Student: The target is an N-acetyltransferase from Microbacteriaceae: MSTMIRNEPGQNRYTIALDDQVAGFADYRLEGSRIVFTRTEVDPRRRKAGLAGALVEYALDDVRTSSALTVVPQCTFVAHFIDAHPDYQELVDRG

The starting nanobody, numbered sequentially, is: DVQLVESGGGVVQPGGSLRLSCVASGYTSSIFIVGWYRQAPGKEREKVAHIYNDGKIVYADSAKGRFTISRDESKNTVYLQMNSLRPEDTAAYYCRAFTFRDADFYWGQGTLVTVSS

Structure prediction before any mutation:
């Protein structure tokens, strides 16, 4: 059994897969030095269990460690996630 | 289900070192994310370091250069090596894991770290 979260830059999204089946994604758009998170969707049968949170946490961690991009949380889920986890606010403030 | 038990906390002088351990038991093969959070008195719980099942490691800025997370899969244990400790590192340290079987997060009960001169 495996869970895999990947950045798929060819499709401008992070995906989460359970047992090789895609269970959700976080879409983004690149604008110069900014990454704009536009949409987060997860399998509704699993949304209570934290899949979207794990996906967004991985995506924000990947932006922090693999880039100098500034996060724009256009998606309301990502915006709420950052509000609930203030140490990610620095990605919004990267300027 | 997964249970997490932290150990290795204690009292240490500034500049000292501690190694925290988090032993996982239960259905540990489903762990996707495991790592450390801390909560100082009067503050919000904050991330310290995480390790993902693909090997990605992430540190909070406050931990970079001083703390190292590592994993021993044969013992189902995740470590946090904390060096150059400062009084502001004083906190309860919690292990957290996300499992894909339950698609949810689990927390340990915490281990107390006190850094005082």
């Amino acid at each position: 059994m495996s869970t895999m979260i990947r950045n798929e830059p060819g499709q401008n999204r992070y995906t989460i897969a359970l047992d090789d089946q895609v269970a959700g994604f976080a879409d983004y758009r690149l604008e110069g030095s900014r990454i704009v998170f536009t949409r987060t969707e997860v399998d509704p049968r699993r949304r209570k269990a934290g899949l979207a949170g794990a996906l967004v946490e991985y995506a924000l961690d990947d932006v922090r460690t693999s880039s100098a991009l500034t996060v724009v949380p256009q998606c309301t889920f990502v915006a709420h996630f950052i509000d609930a986890h203030p140490d990610y606010q620095e990605l919004v403030d990267r300027g | 289900d997964v249970q997490l038990v932290e150990s290795g906390g204690g009292v240490v002088q500034p500049g000292g070192s501690l190694r925290l351990s988090c032993v996982a038991s239960g259905y540990t093969s489903s762990i996707f994310i495991v790592g450390w959070y801390r909560q100082a008195p009067g503050k919000e719980r904050e991330k310290v370091a995480h390790i993902y099942n693909d090997g990605k490691i992430v540190y909070a800025d406050s931990a970079k250069g001083r703390f190292t997370i590592s994993r021993d899969e044969s013992k189902n244990t995740v470590y946090l090596q904390m060096n150059s400790l400062r009084p502001e590192d004083t906190a309860a340290y919690y292990c957290r894991a996300f499992t894909f079987r339950d698609a949810d997060f689990y927390w340990g009960q915490g281990t107390l770290v006190t850094v005082s001169s």

Tutor: All structures and binding outcomes here are computed, and none has been tested experimentally.

Student: Binder Lys56, in CDR2, lies against target Tyr58 and forms a salt bridge with Asp62. Is it correct that K56Y is predicted to outperform the starting design?

Tutor: No, it is predicted to do far worse, with no reliable bound structure. Losing the charge while adding a rigid ring may be too much here. The start remains our reference.

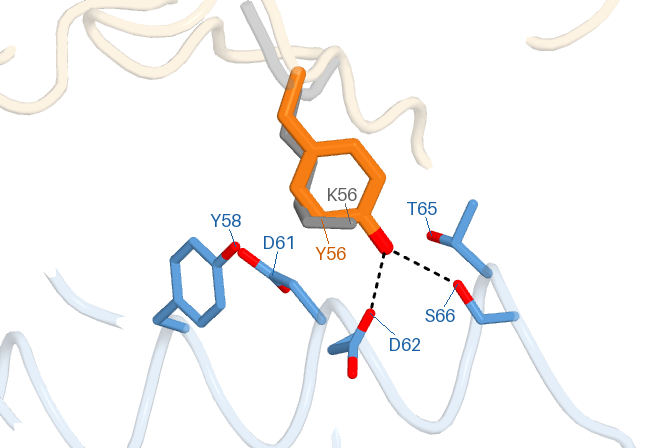
K56Y near target Tyr58 and Asp62, with old side chains gray, new ones orange and target residues blue. These views use one predicted model apiece and draw its polar contacts as dashes; the text follows the consensus of the predictions, so the two can differ.

Student: How would K56M, V58Q and F100V change the interaction? Besides Lys56, they replace Val58, against target Asp61, and CDR3's Phe100, on target Met1, Ser2 and Thr3.

Tutor: They are predicted to strengthen it greatly, giving a new reference. Met56 covers target Tyr58, Asp61 and Asp62, Gln58 extends to Arg64, and Val100 meets Met4 and Leu18. Flexible, neutral side chains may suit this helix face, though no replacement can be credited alone.

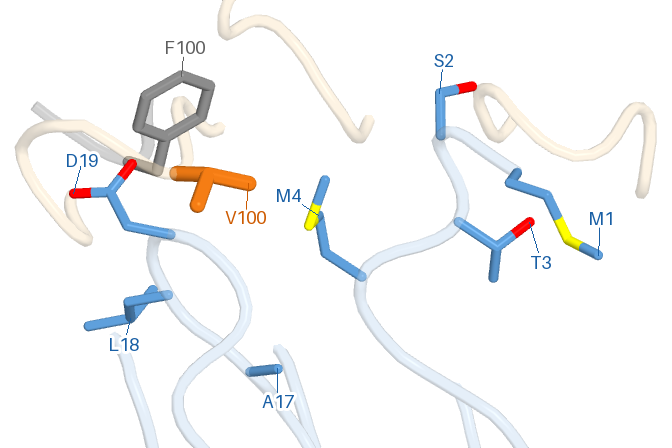
F100V near target Met1, Thr3, Met4 and Leu18.

Student: Do S30T, F32V, I33V and F105Y weaken or strengthen modelled binding? In CDR1, Ser30 has no lasting contact, Phe32 covers target Thr3 to Ile5 and Tyr58, and Ile33 touches Ala54. CDR3's Phe105 meets target Gly50 and Ala54.

Tutor: They strengthen predicted binding, and we keep all four. Thr30 reaches target Thr3 and Leu18, Val32 retains Thr3 and Ile5, Val33 loses contact, and Tyr105 only grazes the helix. Binder Asn53 hydrogen-bonds to the target's Thr3 backbone, so a slimmer CDR1 may seat better.

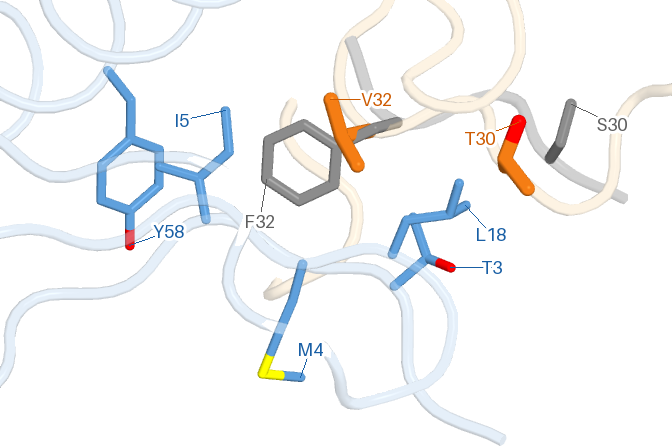
F32V and S30T near target Thr3, Ile5 and Leu18.

Student: Is the binder predicted to do better with T30S, V32H, M56K and Q58V? Thr30 and Val32 currently rest on the target's Thr3 region, Met56 and Gln58 around its Asp61.

Tutor: No, the prediction is far worse. Ser30 merely brushes target Thr3, His32 trades Thr3 for Tyr58, and Val58 trades Arg64 for Thr65. Lys56 recovers its salt bridge, which apparently cannot offset the other changes.

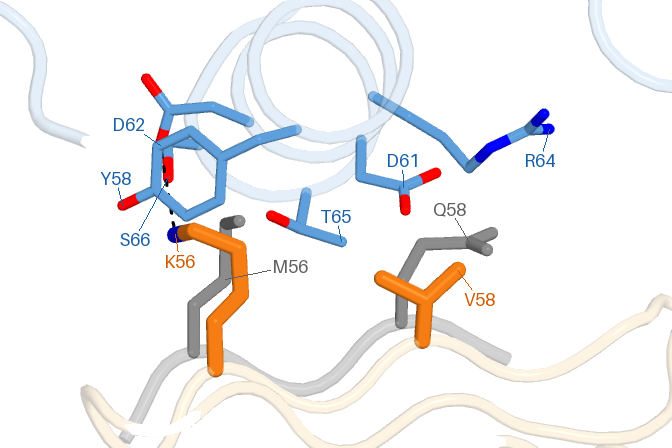
M56K and Q58V near target Asp61, Asp62 and Arg64.

Student: Would predicted binding suffer with Y52M, I57F and Y105L? Binder Tyr52 lies on target Tyr58 and hydrogen-bonds to Asp61, while Ile57 and Tyr105 hardly touch the target.

Tutor: Yes, it is expected to suffer badly, and no dependable complex emerges. Losing Tyr52's ring and hydroxyl is a plausible cause, but is not isolated.

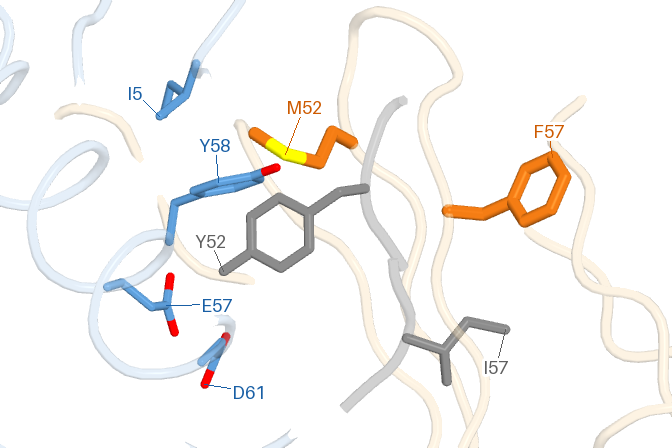
Y52M and I57F near target Tyr58 and Asp61.

Student: Might the variant with T30K, Y52A, I57T and F98L be expected to bind more poorly? Thr30 touches target Thr3 and Leu18, Tyr52 holds Tyr58 and Asp61, Ile57 skims Thr65, and Phe98 covers Gly50, Leu51 and Ala54.

Tutor: Yes, far poorer binding is expected, and the placement is uncertain. Alanine removes nearly all of Tyr52's side chain, though the other replacements may contribute.

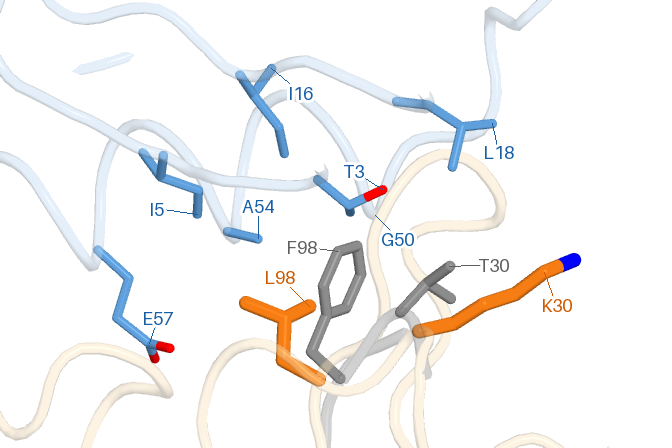
F98L and T30K, overlaid on the reference pose, near target Thr3, Leu18 and Ala54.

Student: Binder His50 rests on target Glu57 and hydrogen-bonds to Asp61. Is it correct that H50F is predicted to outperform the reference?

Tutor: No, it is predicted to fall far short, without a trustworthy pose. Phenylalanine cannot donate that bond and would put a nonpolar ring beside acidic groups.

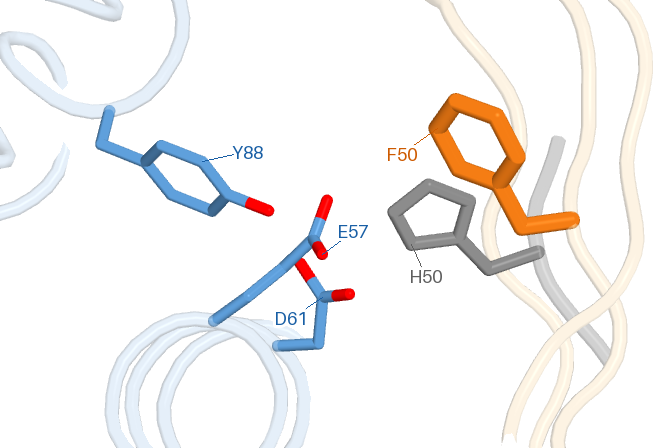
H50F near target Glu57 and Asp61.

Student: How would Y52D, Q58E, V100W and Y105N change things? Tyr52 and Gln58 both contact target Asp61, Val100 sits on Thr3, Ile16 and Leu18, and Tyr105 grazes Glu57.

Tutor: They would weaken predicted binding greatly, leaving no convincing complex. The new acids could repel target Asp61, and tryptophan may be too bulky for valine's site.

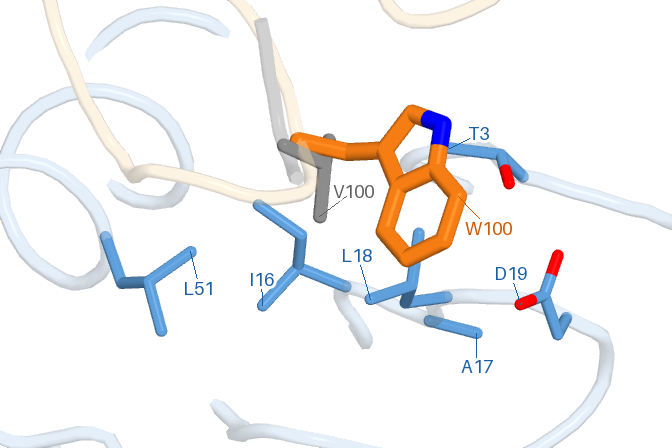
V100W, overlaid on the reference pose, near target Thr3, Ile16 and Leu18.

Student: Does Y52R alone weaken or strengthen computed binding? It replaces the tyrosine on target Tyr58 and Asp61.

Tutor: It weakens binding sharply in the prediction, and no pose is well supported. Although arginine complements acids, charge apparently cannot substitute for the tyrosine's ring and precisely placed hydroxyl.

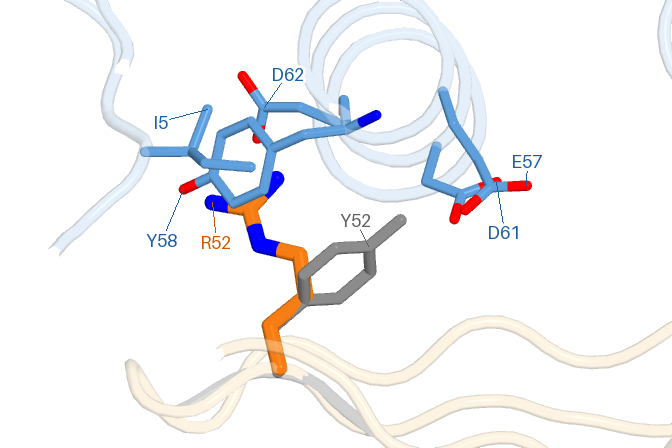
Y52R, overlaid on the reference pose, near target Glu57, Tyr58 and Asp61.

Student: Val32 touches target Thr3 and Ile5. Is the binder expected to do better with V32Y?

Tutor: No, it is predicted to do worse. Tyr32 adds target Met4, Tyr58 and a hydrogen bond to the Ile5 backbone, but binder Thr30 and Asn53 lose their hold on Thr3. The ring probably displaces its neighbours.

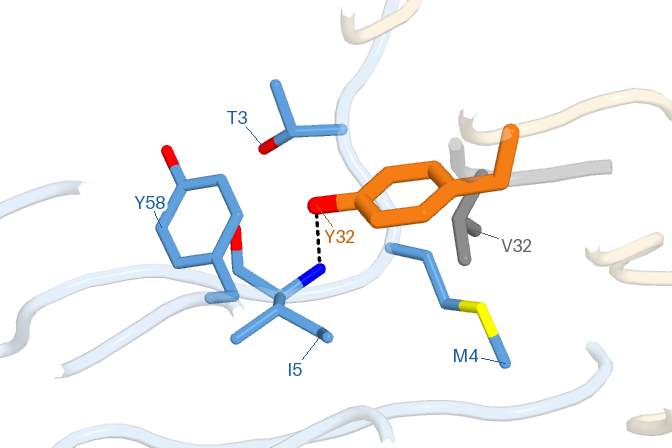
V32Y near target Thr3, Met4, Ile5 and Tyr58.

Student: Would modelled binding suffer with H50N, R96H, F98W and R101Y? His50 bonds to target Asp61, Arg96 forms a salt bridge with Glu57, Phe98 covers Gly50, Leu51 and Ala54, and Arg101 brushes Leu18.

Tutor: Yes, severely, by the prediction. Asn50 hydrogen-bonds to target Glu57 and Asp61, Trp98 to the Gly50 backbone, and Tyr101 reaches Met1 and Lys48. But His96 makes no lasting contact, the binder shifts, and CDR1 loses contacts. The missing salt bridge or the added bulk could be responsible.

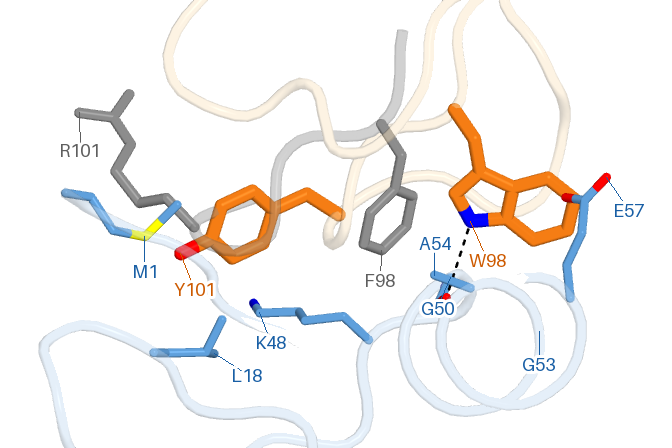
F98W and R101Y near target Met1, Lys48, Gly50 and Ala54.

Student: Binder Asp54 touches and hydrogen-bonds to target Tyr58. Might the D54E variant be expected to bind more poorly?

Tutor: Yes, poorer binding is expected. Glu54 keeps both interactions, yet binder Thr30 leaves target Thr3 and Leu18, and Val100 leaves Ile16. The local contacts don't explain it; the extra length may nudge the binder.

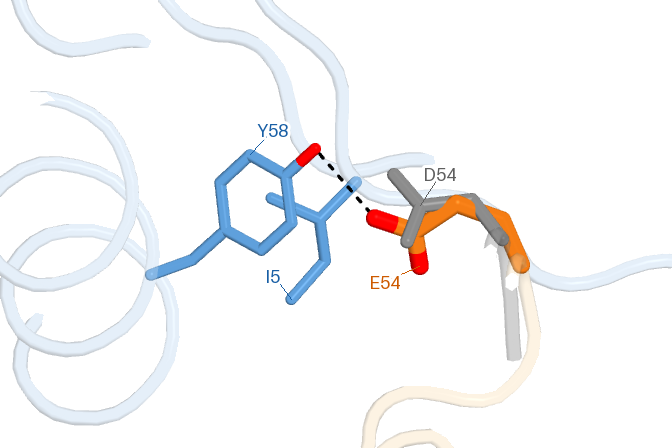
D54E near target Ile5 and Tyr58.

Student: Phe98 lies on target Gly50, Leu51 and Ala54. Is it correct that F98G is predicted to outperform the reference?

Tutor: Correct, it is predicted to bind better and becomes the reference. Gly98 has no lasting contact, and CDR1 gives up some of its own. However, binder Val100 now forms backbone hydrogen bonds with target Gly50 and Leu51, Tyr52 bonds to the Glu57 backbone, and Val32 reaches Ala54. Removing the ring probably lets CDR3 settle against the start of the helix.

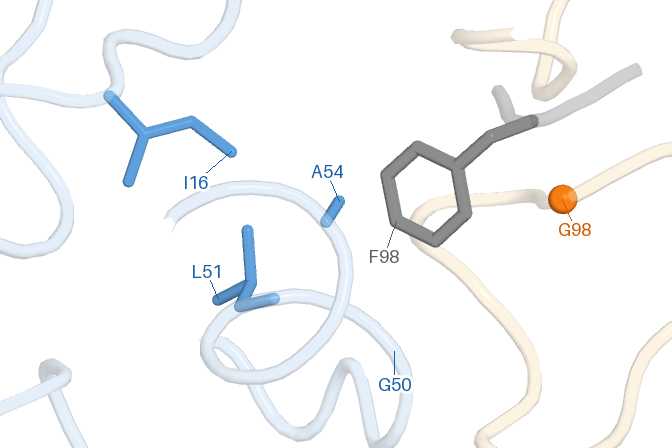
F98G near target Gly50, Leu51 and Ala54.

Student: How would Y52R change the interaction now that Tyr52 holds target Glu57 as well as Tyr58 and Asp61?

Tutor: It would again weaken predicted binding greatly, with no reliable placement. Tyrosine's fit seems to matter in either arrangement.

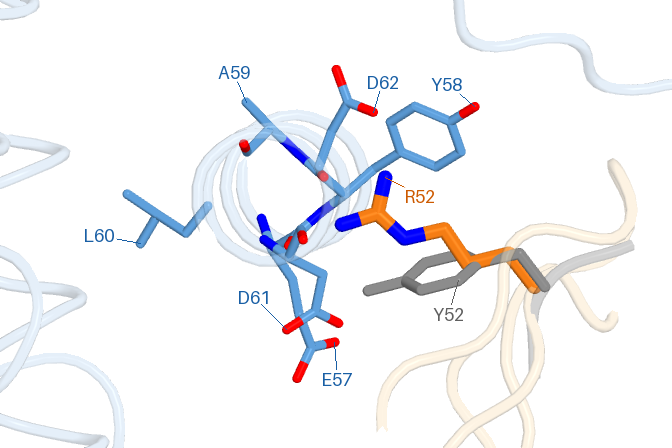
Y52R, overlaid on the reference pose, near target Glu57, Tyr58 and Asp61.

Student: Do Q58V, G98F, T99S and V100L weaken or strengthen predicted binding? Gln58 touches target Asp61 and Arg64, Gly98 has no steady partner, Thr99 skims Gly50, and Val100 meets Leu18, Gly50 and Leu51.

Tutor: They weaken it in the prediction. Val58 swaps target Arg64 for Thr65, Phe98 covers the helix again, and Ser99 loses contact. Leu100 lies on target Thr3, Ile16 and Leu18 without the backbone bonds. This fits the ring holding CDR3 away, though it isn't isolated here.

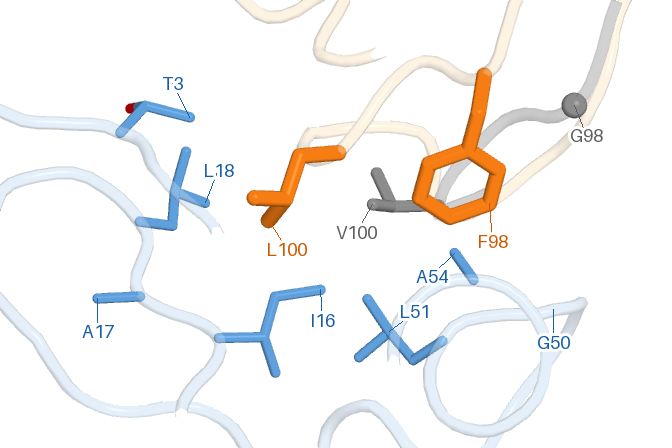
V100L and G98F near target Leu18, Gly50 and Leu51.

Student: Is the binder expected to do better with Y52F, D102V and Y105H? Tyr52 hydrogen-bonds to target Glu57 and Asp61, Asp102 brushes Ala49 and Gly50, and Tyr105 now bonds to Glu57 and His85.

Tutor: No, it is predicted to do far worse, with no credible complex. Both tyrosine hydroxyls disappear, so lost hydrogen bonds are a likely cause, but the replacements cannot be separated.

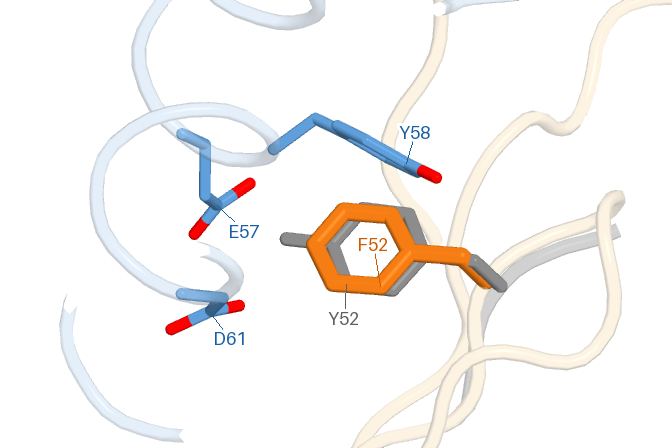
Y52F, overlaid on the reference pose, near target Glu57, Tyr58 and Asp61.

Student: Which design is best overall?

Tutor: The one carrying S30T, F32V, I33V, K56M, V58Q, F98G, F100V and F105Y. It has a confidently modelled interface and is predicted to bind far better than the start: DVQLVESGGGVVQPGGSLRLSCVASGYTSTIVVVGWYRQAPGKEREKVAHIYNDGMIQYADSAKGRFTISRDESKNTVYLQMNSLRPEDTAAYYCRAGTVRDADYYWGQGTLVTVSS

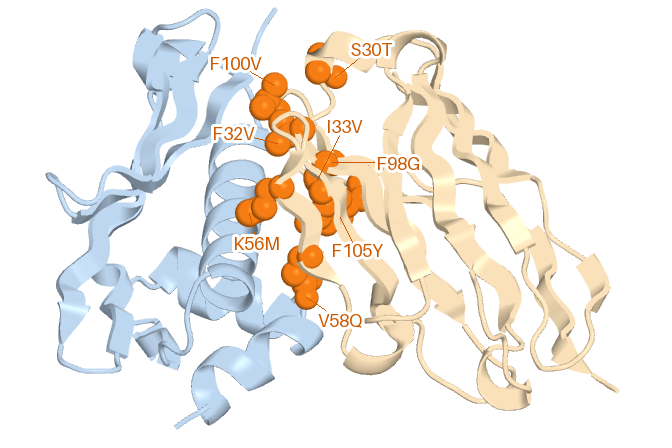
The final complex, with target pale blue, binder pale orange and changed side chains as orange spheres.

Student: What does this target want from a binder?

Tutor: The predictions favor polar partners for its acidic helix face around Glu57 and Asp61: binder His50, Tyr52, Arg96, Tyr105 and framework Lys47. Every variant replacing Tyr52 or His50 fares far worse in the predictions. They also favor the short Asp54 against target Tyr58 and, as part of a group, neutral, flexible Met56 and Gln58.

Elsewhere they favor small side chains: Val32 by target Thr3, and Gly98 with Val100, which appear to let the CDR3 backbone pair with target Ala49 to Leu51. They argue against rings at binder positions 32, 56 and 98, a nonpolar residue at 50, and extra length at 54.